# Fitting an antibody to the helices of Fis

The site considered here, on the DNA-binding protein Fis from Buchnera aphidicola subsp. Schizaphis graminum, mixes oily and aromatic side chains with amides and charges. A binder has to cover the oily parts without cutting polar groups off from water or another partner. All structures and binding outcomes below come from a structure prediction model, and none is measured in an assay.

Target sequence: MSEESMDTGFLVINTKDKQDKTVKKPLRILIKKSLENYFLHLDKSQCVSNLYQLVLSELEQPLLDIIMQHTRGNQTRAASIMGINRSTLRKKLKRYGMN

Starting antibody Fv: VH: EVQLVESGGGLVQPGGSLRLSCAASGFEFFLFSMNWVRQAPGKGLEWVGEIRNQLGFYTTHYAESVKGRFTISRDDSKNSLYLQMNSLKTEDTAVYYCARWGYFAFFGGGGRSGFDPWGQGTTVTVSS VL: DIVMTQTPLSLSVTPGQPASISCKSSQSLLNEYLGNSLNWVLQKPGQSPQRLIYEASKRASGVPDRFSGSGSGTDFTLKISRVEAEDVGVYYCMQTLKLATFGQGTKLEIK

Predicted starting complex, target first:
């Protein structure tokens, strides 16, 4: 698989290396590294709970914001684009205080 | 509806202490970083401090004017934010608001979209 | 700390006329991933503050489209295309790039 095909996905994020040089990485790799760093820096006395929802919210909030902007607030069209029903969209918007 | 309700304000002498509470409802409190903002009588808004969520290791940051005297804490199981104020001064007299970060993050980095909502405020008066 | 400077500090406007408020920051608020971390907050008389504009130009839910924000970097503007009586209050700009700081506020009155 070529480096070009990895760099052209819509979920590819540009980052900087230690020499301030732009480096493209797949979003899934950045998420994995972020979680590894999270667990590496935990104090042993800290409780970890609700991690699934905490991590998921890092994706869902920007997704909802962009889709709602694209549809100018039209929830029916937004739900269709996201591939979820309107009631699910409304629950997610309420969860993040975006309703 | 999304709500923030502050309590615990009152009259206290200089050098005294107070503990403010902020009760959250209508949203998943544990997902959000939270703030305290104050407004002295006839004055503008002044940010007091913040506390991050679990992914941010519950770290706190404070305005220089209150650092070392004020402590922010939270209890996610009770949907509550707290402000412990020690060594109070007359210049701490203000209405204290809790405010939620209007969270908006892009992949690869966090971002904050201002404060929404704000509470109704609780009044702290520091005088002898 | 990032210092936020608003002009004017007071504004008296005839109903139906436009209003414009300037906010300048002591350093750029442009983040290459997040855009401009500049917010506008309105405090109506006797009320708690409320979010008006975030990310320099995005209107909060329920904010009428006569309110618009613009600008980038260090210079930002809030415009009200046609001022109404309900628009009276104090307008604050606030940066959220670093530890949040507010401008001094601009009091809007109807004349």
């Amino acid at each position: 698989m070529s480096e070009e095909s990895m760099d052209t996905g819509f979920l590819v994020i540009n980052t900087k290396d230690k020499q301030d040089k732009t480096v493209k990485k797949p979003l899934r790799i950045l998420i994995k590294k972020s979680l590894e760093n999270y667990f590496l820096h935990l104090d042993k006395s800290q409780c970890v709970s609700n991690l699934y929802q905490l991590v998921l919210s890092e994706l869902e909030q920007p997704l909802l914001d962009i889709i709602m902007q694209h549809t100018r607030g039209n929830q029916t069209r937004a739900a269709s684009i996201m591939g979820i029903n309107r009631s699910t969209l409304r629950k997610k918007l309420k969860r993040y205080g975006m309703n | 509806e999304v709500q923030l309700v502050e309590s615990g304000g009152g009259l206290v002498q200089p050098g005294g202490s107070l503990r403010l509470s902020c009760a959250a409802s209508g949203f998943e409190f544990f997902l959000f970083s939270m703030n305290w903002v104050r407004q002295a009588p006839g004055k503008g808004l002044e940010w007091v401090g913040e506390i991050r969520n679990q992914l941010g290791f519950y770290t706190t940051h404070y305005a220089e004017s209150v650092k070392g005297r004020f402590t922010i804490s939270r209890d996610d199981s009770k949907n509550s934010l707290y402000l412990q104020m020690n060594s109070l001064k007359t210049e701490d007299t203000a209405v204290y608001y809790c405010a939620r970060w209007g969270y908006f993050a892009f992949f690869g980095g966090g971002g904050r979209s201002g404060f929404d909502p704000w509470g109704q405020g609780t009044t702290v008066t520091v005088s002898s | 700390d990032i210092v936020m400077t608003q002009t004017p500090l007071s504004l008296s406007v005839t109903p139906g006329q436009p209003a414009s408020i300037s906010c300048k920051s002591s350093q750029s608020l442009l983040n290459e991933y997040l855009g401009n971390s500049l917010n506008w907050v309105l405090q109506k008389p006797g009320q708690s503050p409320q979010r008006l504009i975030y990310e320099a130009s995005k209107r909060a839910s329920g904010v009428p489209d006569r309110f618009s924000g613009s600008g980038s970097g260090t210079d930002f503007t809030l415009k009200i295309s046609r001022v109404e009586a309900e628009d009276v209050g104090v307008y604050y700009c606030m940066q959220t790039l670093k530890l949040a700081t507010f401008g001094q506020g601009t009091k809007l009155e109807i004349k």

Numbering is sequential along each chain. Each variant is built on the best design so far, called the reference, and compared with it.

## The heavy-chain loops on the helical face

At the start, heavy-chain F30 and L31 in CDR-H1 and Q54 and L55 in CDR-H2 surround target L54. What happens with heavy-chain F30->Y and Q54->Y, plus A105->L and F107->N in CDR-H3?

Prediction: The modelled interaction gets much weaker, and the reference stays. Heavy-chain F30 originally rests against target N50, Q53 and L54. Heavy-chain Q54 touches target V48 and L54 and hydrogen-bonds to the backbone of S49, while both CDR-H3 residues graze target E58. The variant cannot be placed reliably, so its contacts are unknown. Crowding or loss of the amide's hydrogen bond could be responsible.

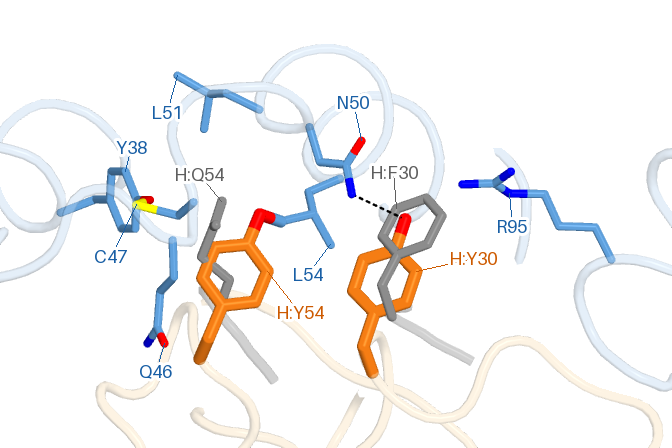
Heavy-chain Q54->Y and F30->Y are shown with old side chains in gray, new ones in orange, and target residues including Y38, N50 and L54 in blue. Each close-up shows one of several predicted models, with close polar atoms joined by dashes; only those that persist from model to model count as bonds in the text.

What if two heavy-chain rings become amides, through F30->N and, in CDR-H2, F57->Q?

Prediction: The modelled interaction holds steady, and neither mutation is kept. Heavy-chain N30 trades the ring's packing for a hydrogen bond to target N50. Heavy-chain F57 lies against target Y38, H41 and L42; glutamine keeps Y38 and H41 and bonds to the Y38 backbone. Polar contacts may compensate for the lost oily surface.

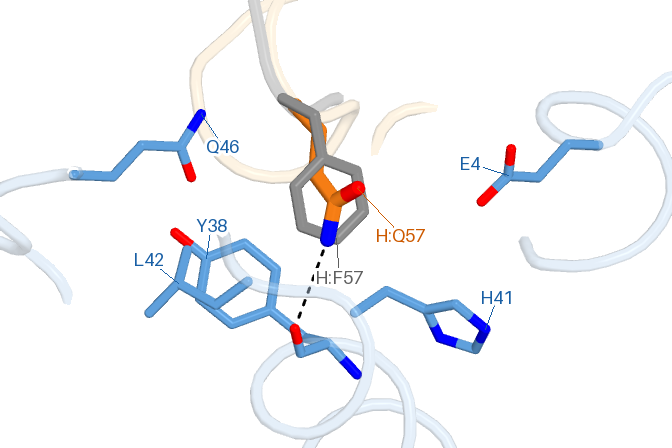
Heavy-chain F57->Q appears beside target Y38, H41 and L42.

How does the design respond to heavy-chain F30->W, L31->Q, L55->I and A105->M?

Prediction: A much weaker modelled interaction rules this variant out. In the reference, heavy-chain L31 nestles among target Q53, L54, S57, R95 and Y96, and heavy-chain L55 meets target Y38, L54 and E58. No dependable arrangement emerges for their replacements. Like the first variant, this one enlarges heavy-chain positions 30 and 105, which suggests limited room without showing where.

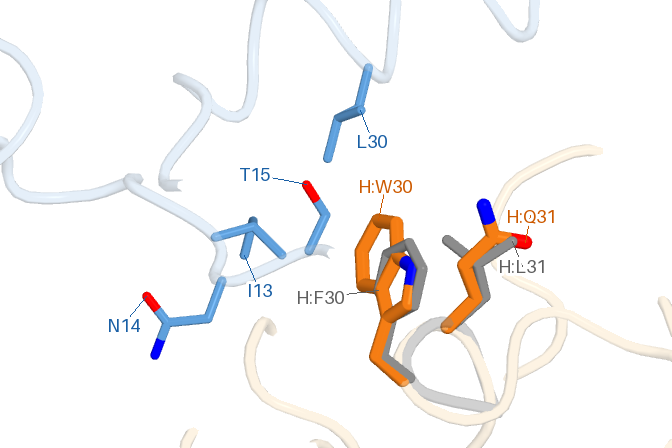
Heavy-chain F30->W and L31->Q are drawn with target I13, N14, T15 and L30, with the old binder laid onto the new pose.

What follows from heavy-chain F29->L, L31->P, R52->L and F107->L, spread over all three loops?

Prediction: Little changes in the strength of the modelled interaction, so the reference stands. Heavy-chain P31 retains only target S57 and Y96 from leucine's partners, and heavy-chain L107 reaches target V12. Heavy-chain positions 29 and 52 have no lasting contact before or after. Gains elsewhere, including heavy-chain F27 against target Y96, may offset proline's smaller footprint.

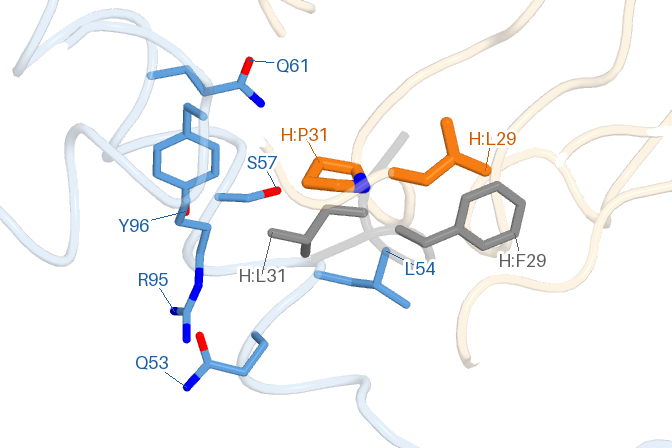
Heavy-chain L31->P and F29->L are shown with target residues including S57, R95 and Y96.

## The polar flank and the aromatic patch

Light-chain K58 in CDR-L2 forms a salt bridge with target D65. What comes of light-chain K58->S and Y33->T together with heavy-chain Y103->L and F107->N?

Prediction: The modelled interaction is about as strong as before, and the variant is set aside. The salt bridge disappears, as does the hydrogen bond from light-chain Y33 to the backbone of target N14, and heavy-chain N107 finds no regular partner. However, heavy-chain L103 extends tyrosine's contact with target Q61 to D65 and M98, and heavy-chain E1 pairs with target K94. The losses and gains seem to cancel.

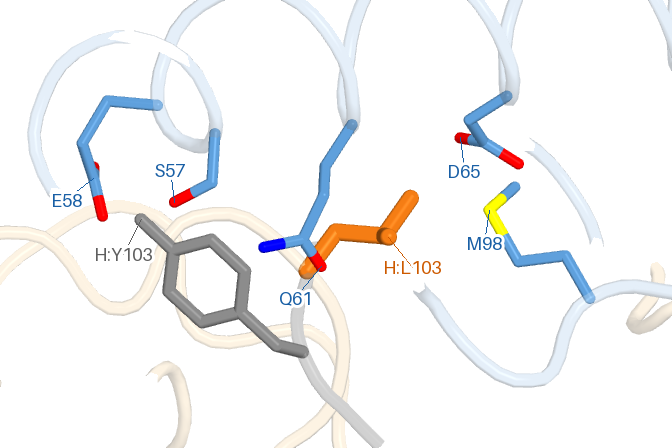
Heavy-chain Y103->L is shown near target Q61, D65 and M98.

Do heavy-chain F30->Q and F57->M shift the balance?

Prediction: They leave the modelled interaction roughly level and are not retained. Heavy-chain Q30 only brushes target N50 and L54, where the ring sat snugly. Flexible, oily methionine at heavy-chain position 57 covers target Y38, H41 and L42 as phenylalanine does. Neither position appears to require a ring.

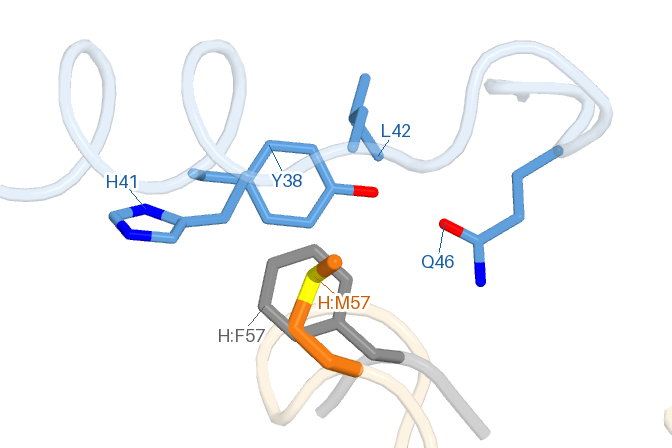
Heavy-chain F57->M appears with target Y38, H41, L42 and Q46.

## CDR-H3 and the residues behind the contact surface

What is the effect of removing two hydroxyls, with heavy-chain S33->A in CDR-H1 and light-chain S37->G in CDR-L1?

Prediction: The modelled interaction gets stronger, and this variant becomes the reference. Neither position consistently touches Fis before or after, so contacts do not explain the gain. One or both mutations may alter how the loops settle.

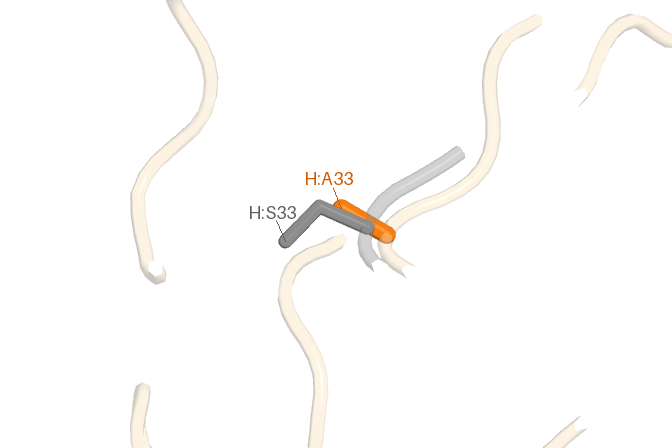
Heavy-chain S33->A is shown with no target residue close enough to draw.

What about heavy-chain G102->L in CDR-H3, paired with light-chain L97->R in CDR-L3?

Prediction: The modelled interaction hardly moves, and the pair is dropped. Heavy-chain L102 reaches target G97, where glycine has no stable contact, while light-chain position 97 remains unengaged. Elsewhere, heavy-chain E28 loses its packing against target R95. An added contact need not improve the whole interface.

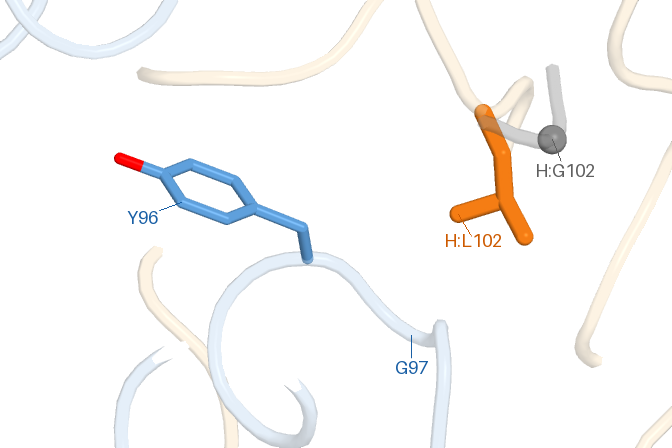
Heavy-chain G102->L is drawn beside target Y96 and G97.

And if heavy-chain G102->L comes with heavy-chain F107->L?

Prediction: This pairing makes the modelled interaction stronger, and both mutations enter the reference. Heavy-chain L102 again meets target G97. Heavy-chain F107 lies against target E58 in the outgoing reference, whereas leucine has no persistent contact. Taking an oily ring away from a carboxylate may help, but each mutation has also appeared in a neutral variant, so neither earns the credit alone.

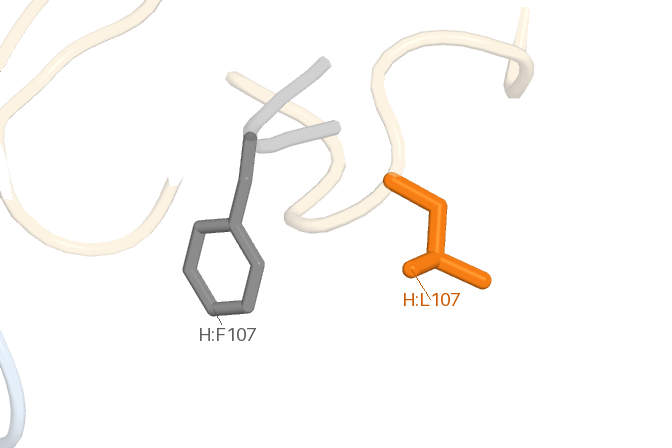
Heavy-chain F107->L is shown with the old binder laid onto the new pose and no target residue near enough to draw.

How do heavy-chain F29->L in CDR-H1 and light-chain L34->G in CDR-L1 fare?

Prediction: With the modelled interaction essentially unchanged, the reference stays. Neither position holds onto Fis in either form. Other contacts rearrange: heavy-chain E1 and V2 engage target K94, while heavy-chain L31 loses target L54 and heavy-chain L55 loses target V55.

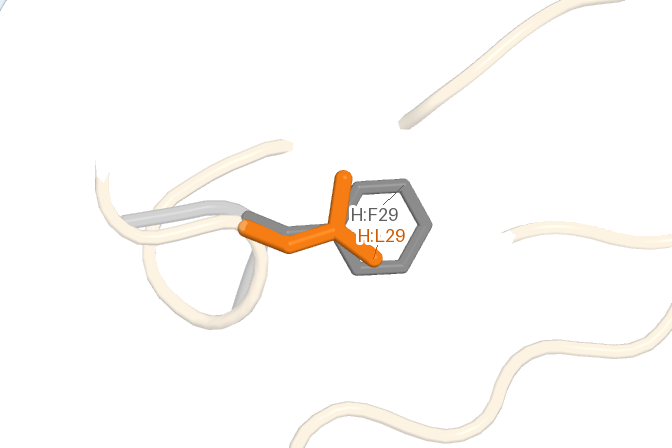
Heavy-chain F29->L appears without any target residue in drawing range.

What results from heavy-chain F32->W, Y103->S and F104->Y, with light-chain S61->G?

Prediction: The modelled interaction comes out about even, and nothing carries forward. Heavy-chain W32 keeps target Y96 and adds Q61. Heavy-chain F104 only skims target Q61, but tyrosine settles against Q61 and P62 and hydrogen-bonds to D65. In exchange, heavy-chain S103 gives up most of the packing on target Q61 and P62, and light-chain G61 loses serine's bond to the backbone of target N99. One CDR-H3 ring seems to take over from its neighbour.

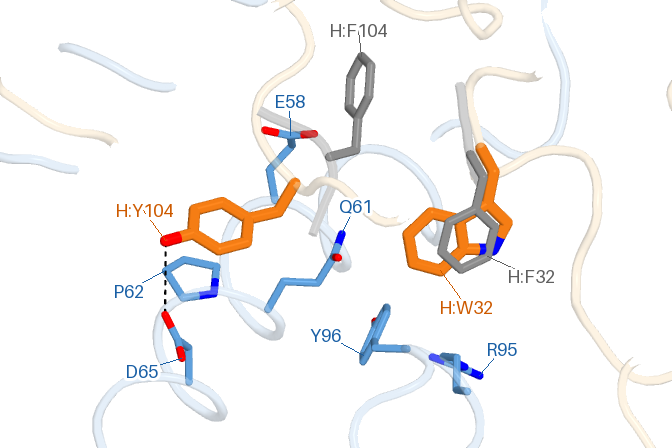
Heavy-chain F104->Y and F32->W are shown with target residues including Q61, P62, D65 and Y96.

## CDR-H2 and the surrounding loops

Where do heavy-chain G56->A and L107->F lead, alongside light-chain E32->I and Y33->F?

Prediction: The modelled interaction gets weaker, so the variant is discarded. None of these positions has a steady partner in the reference. Now heavy-chain F107 lies against target L30, I31 and S34, light-chain F33 meets target I13, N14 and T15, and light-chain I32 grazes target K16 and T22. Heavy-chain A56 stays unengaged. The binder shifts, separating heavy-chain L31 from target R95 and heavy-chain L55 from target E58. The new oily contacts may draw it into a poorer fit.

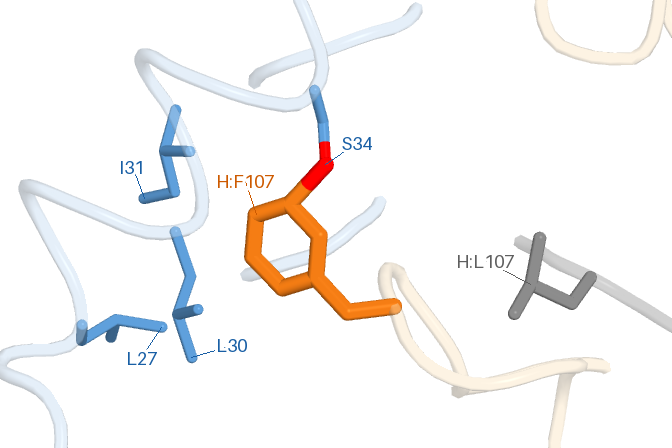
Heavy-chain L107->F is drawn with target L27, L30, I31 and S34, with the old binder laid onto the new pose.

What happens when heavy-chain F29->L, G56->A and, in CDR-H3, W101->R join light-chain L34->G?

Prediction: The modelled interaction grows stronger, and all four pass into the reference. None of these positions contacts Fis consistently before or after, and some packing is lost elsewhere, so contacts leave the gain unexplained. Heavy-chain F29->L and light-chain L34->G are neutral as a pair, which points to heavy-chain W101->R, G56->A or the combination, perhaps acting through loop shape.

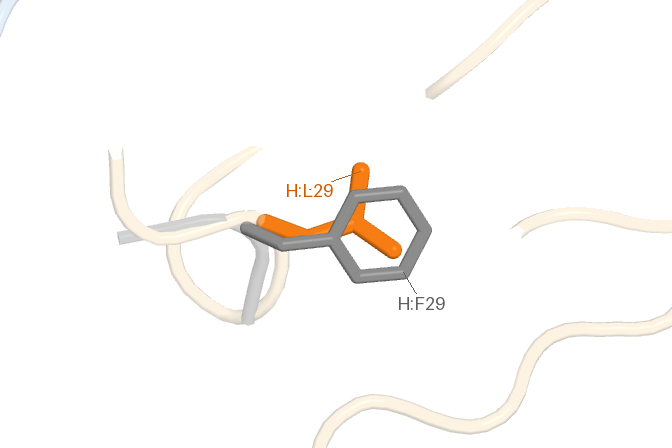
Heavy-chain F29->L is pictured with no target residue close enough to include.

What do heavy-chain Q54->S and L55->I do in CDR-H2?

Prediction: The modelled interaction becomes much weaker, and both are rejected. Heavy-chain S54 only brushes target Y38, S49 and L54, losing glutamine's packing and its bond to the S49 backbone. Heavy-chain I55 keeps target L54 but loses E58. New CDR-H3 contacts do not make up the difference. Serine may be too short, and isoleucine's branch near the backbone may fit poorly, but the two effects cannot be separated.

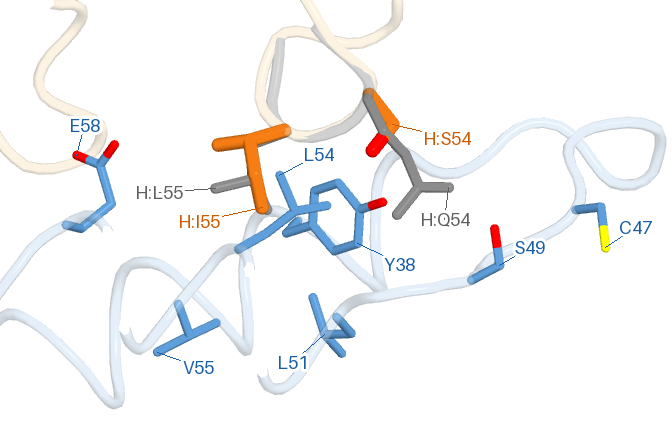
Heavy-chain Q54->S and L55->I appear with target residues including Y38, S49, L54 and E58.

## The whole interface

The best design carries heavy-chain F29->L, S33->A, G56->A, W101->R, G102->L and F107->L, with light-chain L34->G and S37->G. Its modelled interaction is much stronger than the starting design's, and its interface is predicted with confidence.

Final sequence: VH: EVQLVESGGGLVQPGGSLRLSCAASGFELFLFAMNWVRQAPGKGLEWVGEIRNQLAFYTTHYAESVKGRFTISRDDSKNSLYLQMNSLKTEDTAVYYCARRLYFAFLGGGGRSGFDPWGQGTTVTVSS VL: DIVMTQTPLSLSVTPGQPASISCKSSQSLLNEYGGNGLNWVLQKPGQSPQRLIYEASKRASGVPDRFSGSGSGTDFTLKISRVEAEDVGVYYCMQTLKLATFGQGTKLEIK

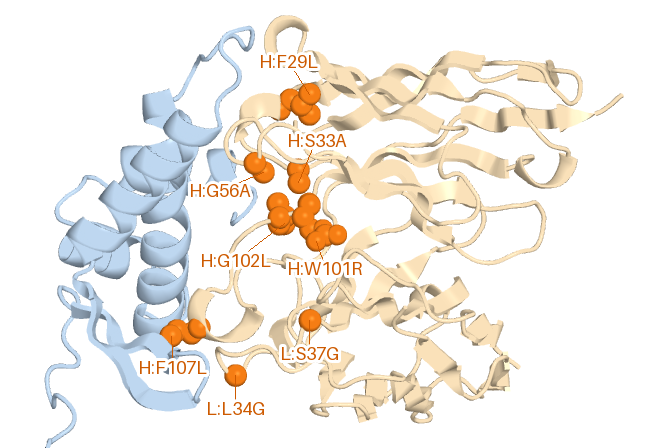
The final complex shows the target in pale blue and the binder in pale orange, with side chains that differ from the start as orange spheres.

The predictions favor an interface carried by the heavy chain and centred on target L54. Heavy-chain Q54 supplies an amide that reaches the backbone of target S49, and heavy-chain L55 lies against target L54 and E58. Every variant that alters either has a much weaker modelled interaction, though always alongside other mutations.

Around them, heavy-chain F30 covers target N50, Q53 and L54, and heavy-chain F57 covers target Y38, H41 and L42; both positions also accept amides. Oily heavy-chain L31 and F32 meet target Y96, and acidic heavy-chain E28 forms a salt bridge with target R95. On the polar flank, heavy-chain Y103 rests on target Q61, and the backbone of heavy-chain F106 bonds to target D65.

The predictions favor keeping this core and adjusting the loop residues behind it. They argue against enlarging heavy-chain positions 30 and 105 together, and against adding oily contacts at the edge that come with a shift of the whole binder.